Student: The target is a HIT family protein from the Parcubacteria group.

Target sequence: MFSCIFCRVVSGELPSYKLYEDDRVIAFLDIFPAVKGHILVVPKTHAENMFASDPEDIKATMKVVLDLAPKLEKALGADGINITINKGEAAGQSVFHTHVHILPRFKDDGKSLWGPMDSKPDLAELYEELKQNL

Starting binder: GEEEEEEYEEYKRLVRELYKKMKKIFKKASDEGVTIKELRELMEEVEEVVEKVPKKSLLRFALARMLDFMEVRVRRLKRELEEERRRRRRRR

Tutor: All structures and binding outcomes here come from computed predictions of the interface, and none has been checked by experiment.

Student: What happens in the first trial, with binder mutations K56F, F69I and R76Q?

Tutor: The variant is predicted to bind more weakly, so the start remains the working design. The changes remove positive charges from a loop, at 56, and from helix 3, at 76, and replace a ring in that helix. Neither sequence has a reliable placement on the target, so contacts cannot explain the difference.

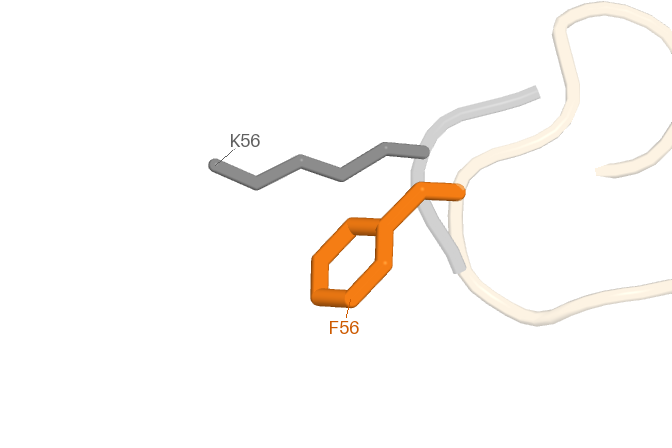
K56F, with the old binder laid onto the new pose and no target residue in range; close-ups show old side chains in gray, new ones in orange and target residues in blue. These views use one predicted model apiece and draw its polar contacts as dashes; a bond that most other predictions lack is treated as absent in the text.

Student: What about R90V?

Tutor: Predicted binding is essentially unchanged, and the working design keeps R90. This removes a charge near the end of helix 3, but the binding position remains uncertain.

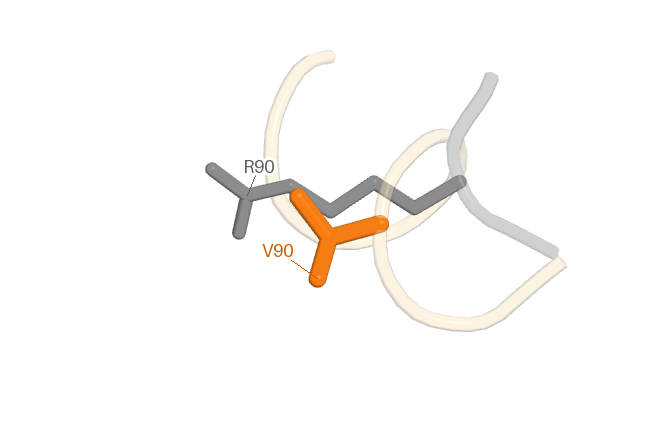
R90V, with the old binder laid onto the new pose and no target residue close enough to draw.

Student: And K56M with R75E?

Tutor: The pair is predicted to destabilize the complex and is dropped. The loop loses a positive charge and helix 3 has one reversed, but there is still no dependable pose from which to read a cause.

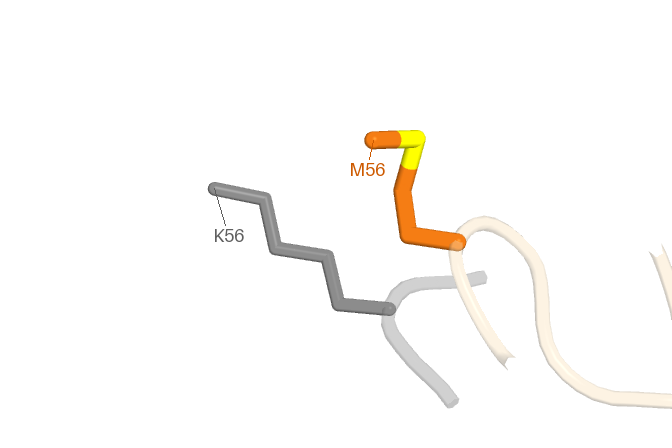
K56M, with the old binder laid onto the new pose and no target residue nearby.

Student: How do A64K and R79H fare?

Tutor: Weaker binding is predicted, so neither stays. Helix 3 gains a long, charged side chain at 64 and loses one at 79. With the placement unresolved, neither can be singled out.

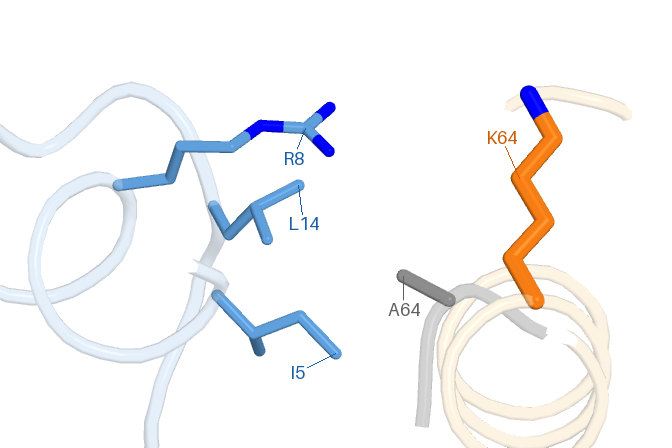
A64K beside target residues I5, R8 and L14.

Student: What does F61L do alone?

Tutor: It is predicted to stabilize the complex and enters the working design. The binder now has a credible pose, with L61 of helix 3 resting against the target's I31. Leucine is still hydrophobic but is smaller than phenylalanine, so it may let the helix settle where the ring did not fit.

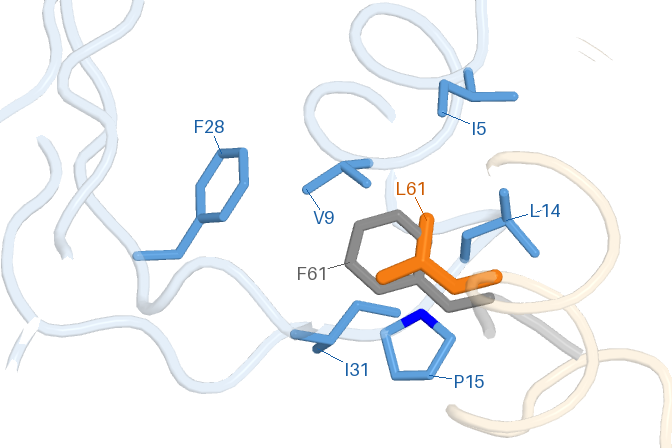
F61L among target residues I5, V9, L14, P15, F28 and I31.

Student: Suppose L61A is combined with L58R.

Tutor: That variant is predicted to bind far more weakly, and both leucines stay. Binder L58, also in helix 3, lay against the target's P15 and Y17, while L61 covered its I31. Now no clear pose remains. Alanine may be too short and arginine too polar for these surfaces, though the trial cannot separate them.

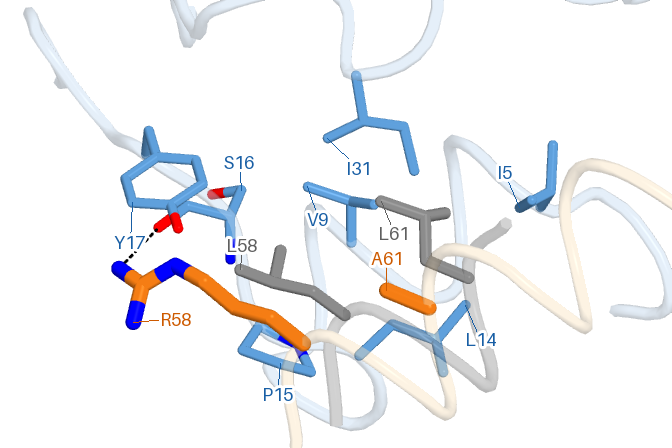
L61A and L58R with target residues including L14, P15, Y17 and I31.

Student: What comes of A62L, R65W and F69V?

Tutor: They are predicted to destabilize the complex severely and are discarded. All three original helix 3 residues touched the target's F32. Binder R65 also met target I5 and formed a salt bridge with D30, while binder F69 reached target S94. The variant loses its defined placement. Extra bulk at 62 and 65 could crowd F32, and tryptophan cannot form that salt bridge, but the cause is unresolved.

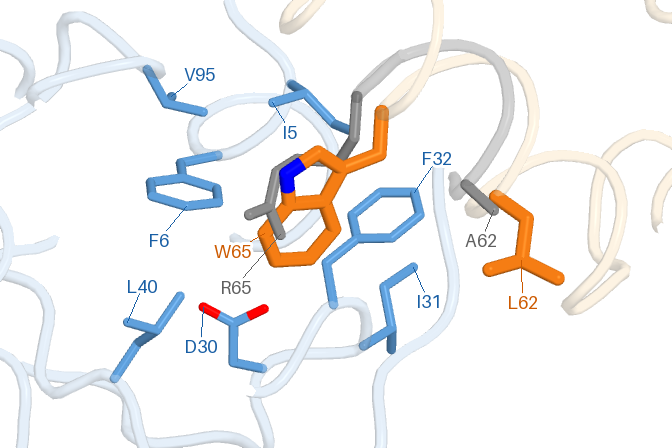
R65W and A62L near target residues including I5, D30, I31 and F32.

Student: Next, what about Y19F, M66L and V72Y?

Tutor: Much weaker binding is predicted, with no trustworthy pose, so the working design stands. Binder Y19 in helix 1 and M66 in helix 3 both leaned on the target's F32. Farther along helix 3, V72 sat against target E89, S94 and F96. Tyrosine may be too large there, although the lost hydroxyl at 19 or the new branch at 66 could also matter.

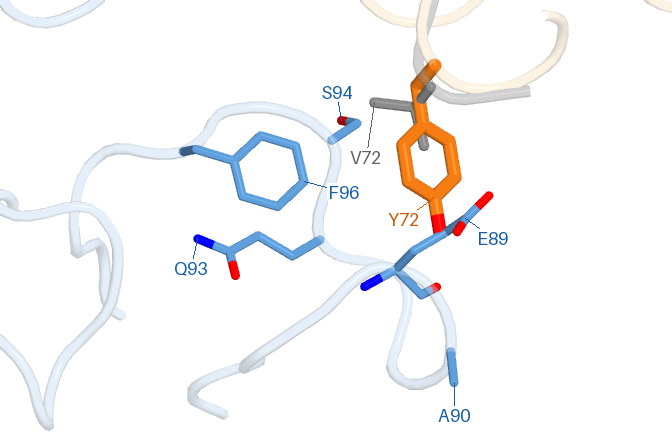
V72Y laid onto the earlier design's pose, with target residues E89, A90, Q93, S94 and F96.

Student: And M66V by itself?

Tutor: This single mutation is predicted to destabilize the complex greatly, so M66 is retained. The methionine touched the target's F32, and with valine the pose becomes uncertain. Both are hydrophobic, which suggests that length and flexibility matter here. Valine is also less comfortable in a helix.

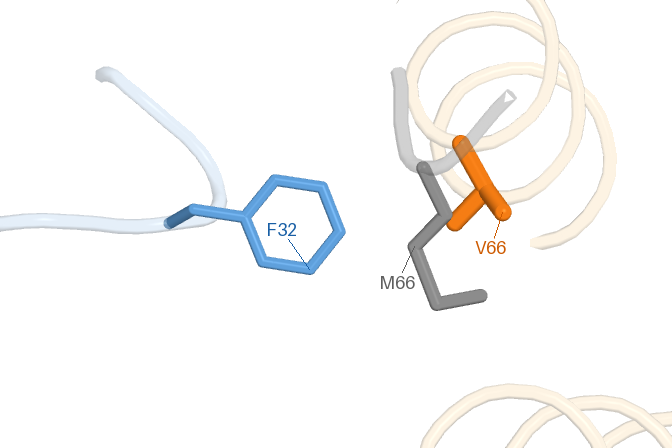
M66V next to target residue F32.

Student: How does the binder respond to A64L and R65Y?

Tutor: It is predicted to bind more tightly, and both mutations carry forward. Binder A64 only grazed the target's I5 and R8, whereas L64 packs against its I5 and L14. Binder Y65 gives up the salt bridge to target D30, but keeps I5 and F32 and adds F6, I31 and V95. Broader hydrophobic coverage plausibly outweighs the lost charge pair, though the credit belongs to both mutations together.

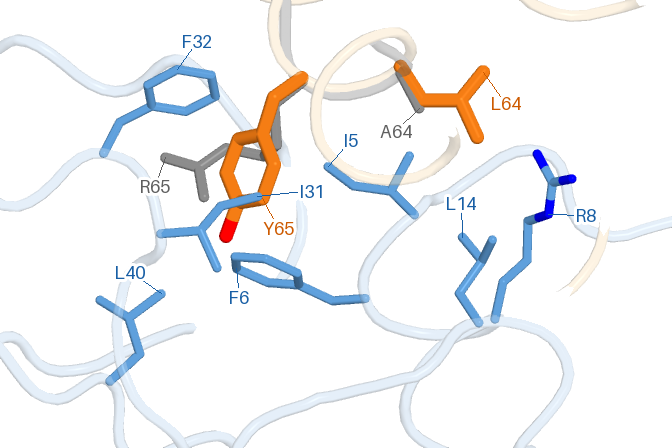
R65Y and A64L with target residues including I5, F6, L14, I31 and F32.

Student: What is the result of L58D with F69Y?

Tutor: A large loss of stability is predicted for the complex, and neither is kept. Binder D58 makes a hydrogen bond to the target's Y17 in place of leucine's packing on P15 and Y17. Binder Y69 still meets target F32 but exchanges S94 for I5 and V95. The whole pose shifts, and despite some new contacts, binder R60 leaves target L14 and binder L64 leaves target I5. The hydrogen bond may be poor compensation for the lost packing.

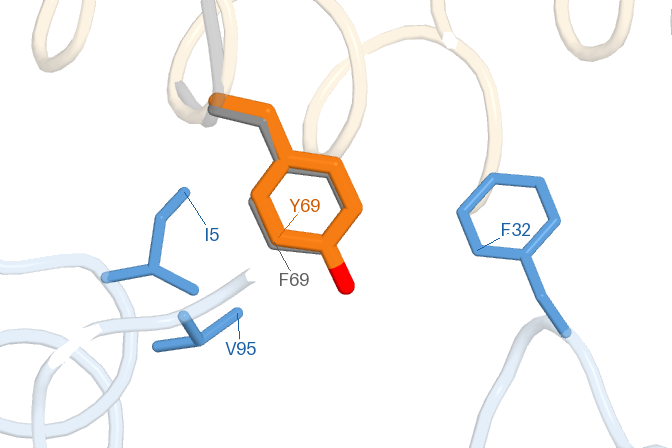
F69Y, with the old binder laid onto the new pose, beside target residues I5, F32 and V95.

Student: What about L58A and R60T?

Tutor: Predicted binding is far weaker and the pose is no longer well defined, so both are left behind. Binder R60, in helix 3, packed against the target's L14 but sat near its R8, a like charge. Threonine should remove that repulsion. Any benefit seems to be outweighed by shortening the side chains that covered target L14, P15 and Y17.

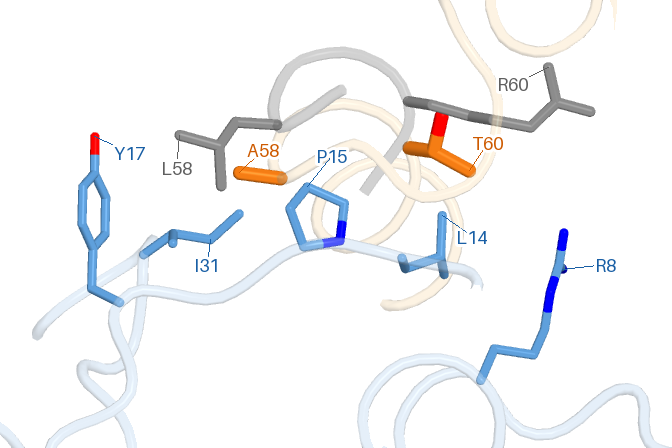
L58A and R60T laid onto the earlier design's pose, with target residues R8, L14, P15, Y17 and I31.

Student: And K56E together with L58Q?

Tutor: These are predicted to destabilize the complex sharply, leaving no convincing pose, and are not adopted. Binder K56 lay against the target's E13, so glutamate could be repelled there. Glutamine puts a polar group where L58 met target P15 and Y17. Every charged, polar or small replacement at 58 so far has accompanied a large loss, although always alongside another mutation.

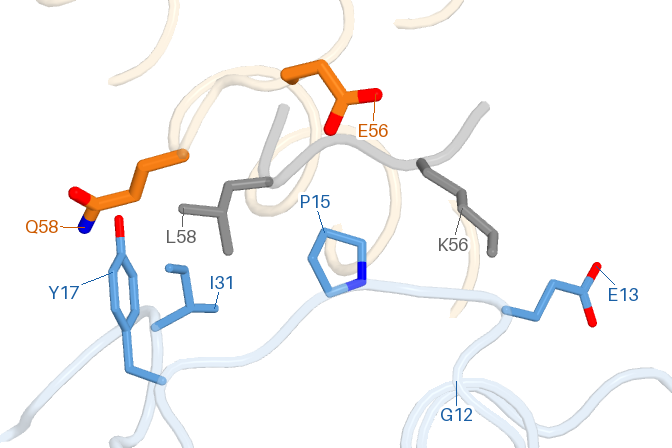
L58Q and K56E near target residues G12, E13, P15, Y17 and I31.

Student: Where do Y65Q, R75K and R76H lead?

Tutor: The complex is predicted to be about as stable as before, and the working design stays as it is. Binder Q65 keeps the target's I5, F32 and V95 but loses F6 and I31, while binder L61 trades target L14 for V9. Both arginines only brushed target E89; H76 still does, and K75 has no lasting contact. An aromatic ring at 65 therefore seems dispensable, which hints that L64 mattered in the earlier gain.

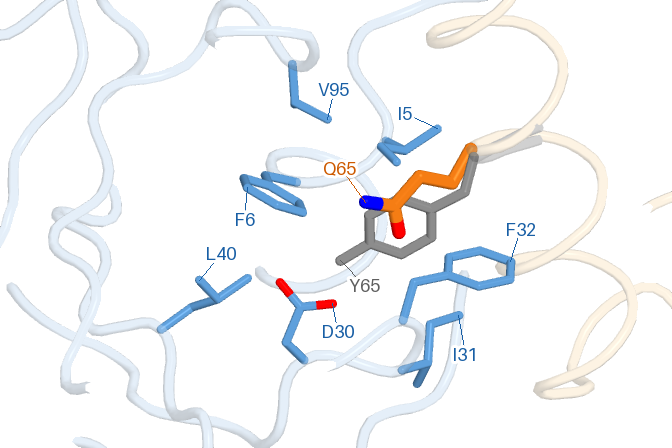
Y65Q among target residues including I5, F6, I31, F32 and V95.

Student: What happens with S57T, L58F and R60E?

Tutor: Tighter binding is predicted, and all three join the working design. Binder F58 keeps the target's P15 and Y17 and extends to S16 and I31, as a broad ring suits this largely hydrophobic patch. Binder E60 still packs against target L14 and replaces the like-charge encounter with a salt bridge to R8. In the loop, T57 skims target P15 just as serine did. The ring and the charge reversal are the likely contributors, but neither is tested alone.

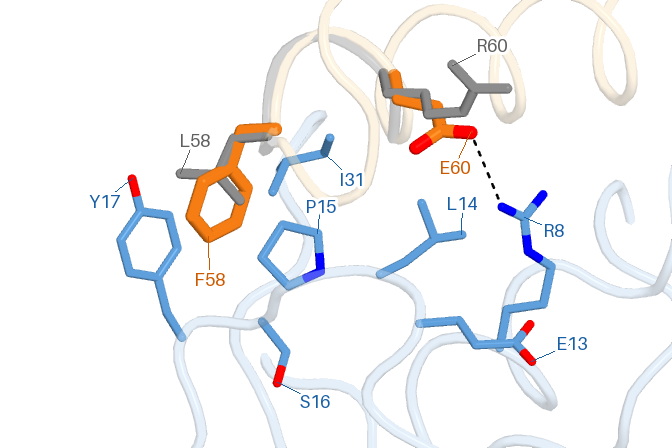
L58F and R60E with target residues including R8, L14, P15, S16, Y17 and I31.

Student: And F69I with V72A?

Tutor: The pair is predicted to stabilize the complex and is carried forward. Both side chains shrink: binder I69 keeps the target's F32 but loses S94, and binder A72 keeps S94 but loses E89 and F96. Elsewhere, binder Y65 leaves target F6, packs against D30 and hydrogen-bonds to it. Binder M66 regains contact with target F32 as A62 loses it. Less bulk may let the helix seat better. F69I also appeared in the first trial, with other partners and no settled pose, so its own effect is unknown.

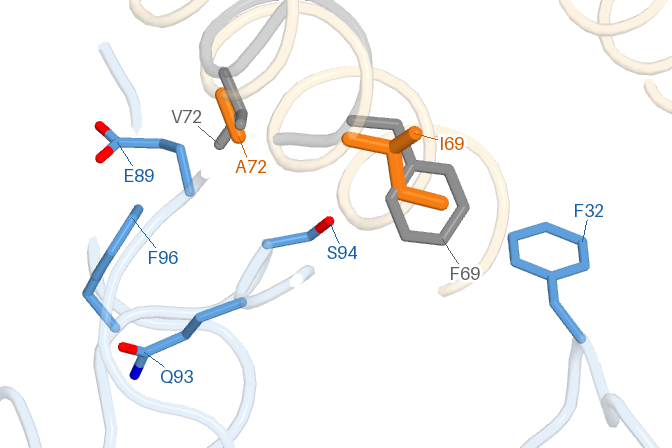
V72A and F69I beside target residues F32, E89, Q93, S94 and F96.

Student: Which design is best overall?

Tutor: The one just reached, carrying S57T, L58F, R60E, F61L, A64L, R65Y, F69I and V72A. It is predicted to bind far more tightly than the start, with a confidently modelled interface.

Final binder: GEEEEEEYEEYKRLVRELYKKMKKIFKKASDEGVTIKELRELMEEVEEVVEKVPKKTFLELALLYMLDIMEARVRRLKRELEEERRRRRRRR

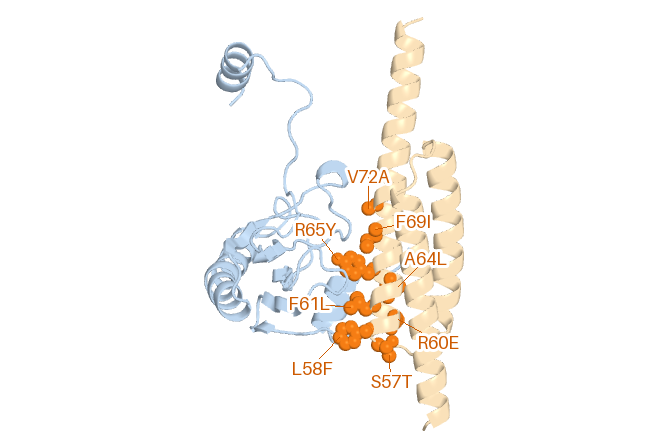
The whole final complex, with the target in pale blue, the binder in pale orange and side chains that differ from the start as orange spheres.

Student: So what does this target want from a binder?

Tutor: The predictions favor a hydrophobic face on helix 3, with each side chain sized for its site. That means phenylalanine at 58 over the target's P15 to Y17 and I31, and leucines at 61 and 64 against its I5, with L61 also reaching L14 and I31. Binder Y19, Y65, M66 and I69 surround target F32, although glutamine appears tolerable at 65. A small residue at 72 suits target S94, and binder V50, L64 and L67 cover target F2.

Around that face, the predictions favor complementary charges: binder E60 opposite target R8, K56 near target E13, and arginines at 75, 76 and 79 near target E89, with R79 forming a salt bridge.

They disfavor phenylalanine at 61 and valine at 66. On the weaker evidence of combined mutations, they also argue against polar, charged or tiny residues at 58, alanine at 61, and added bulk at 62 or 72.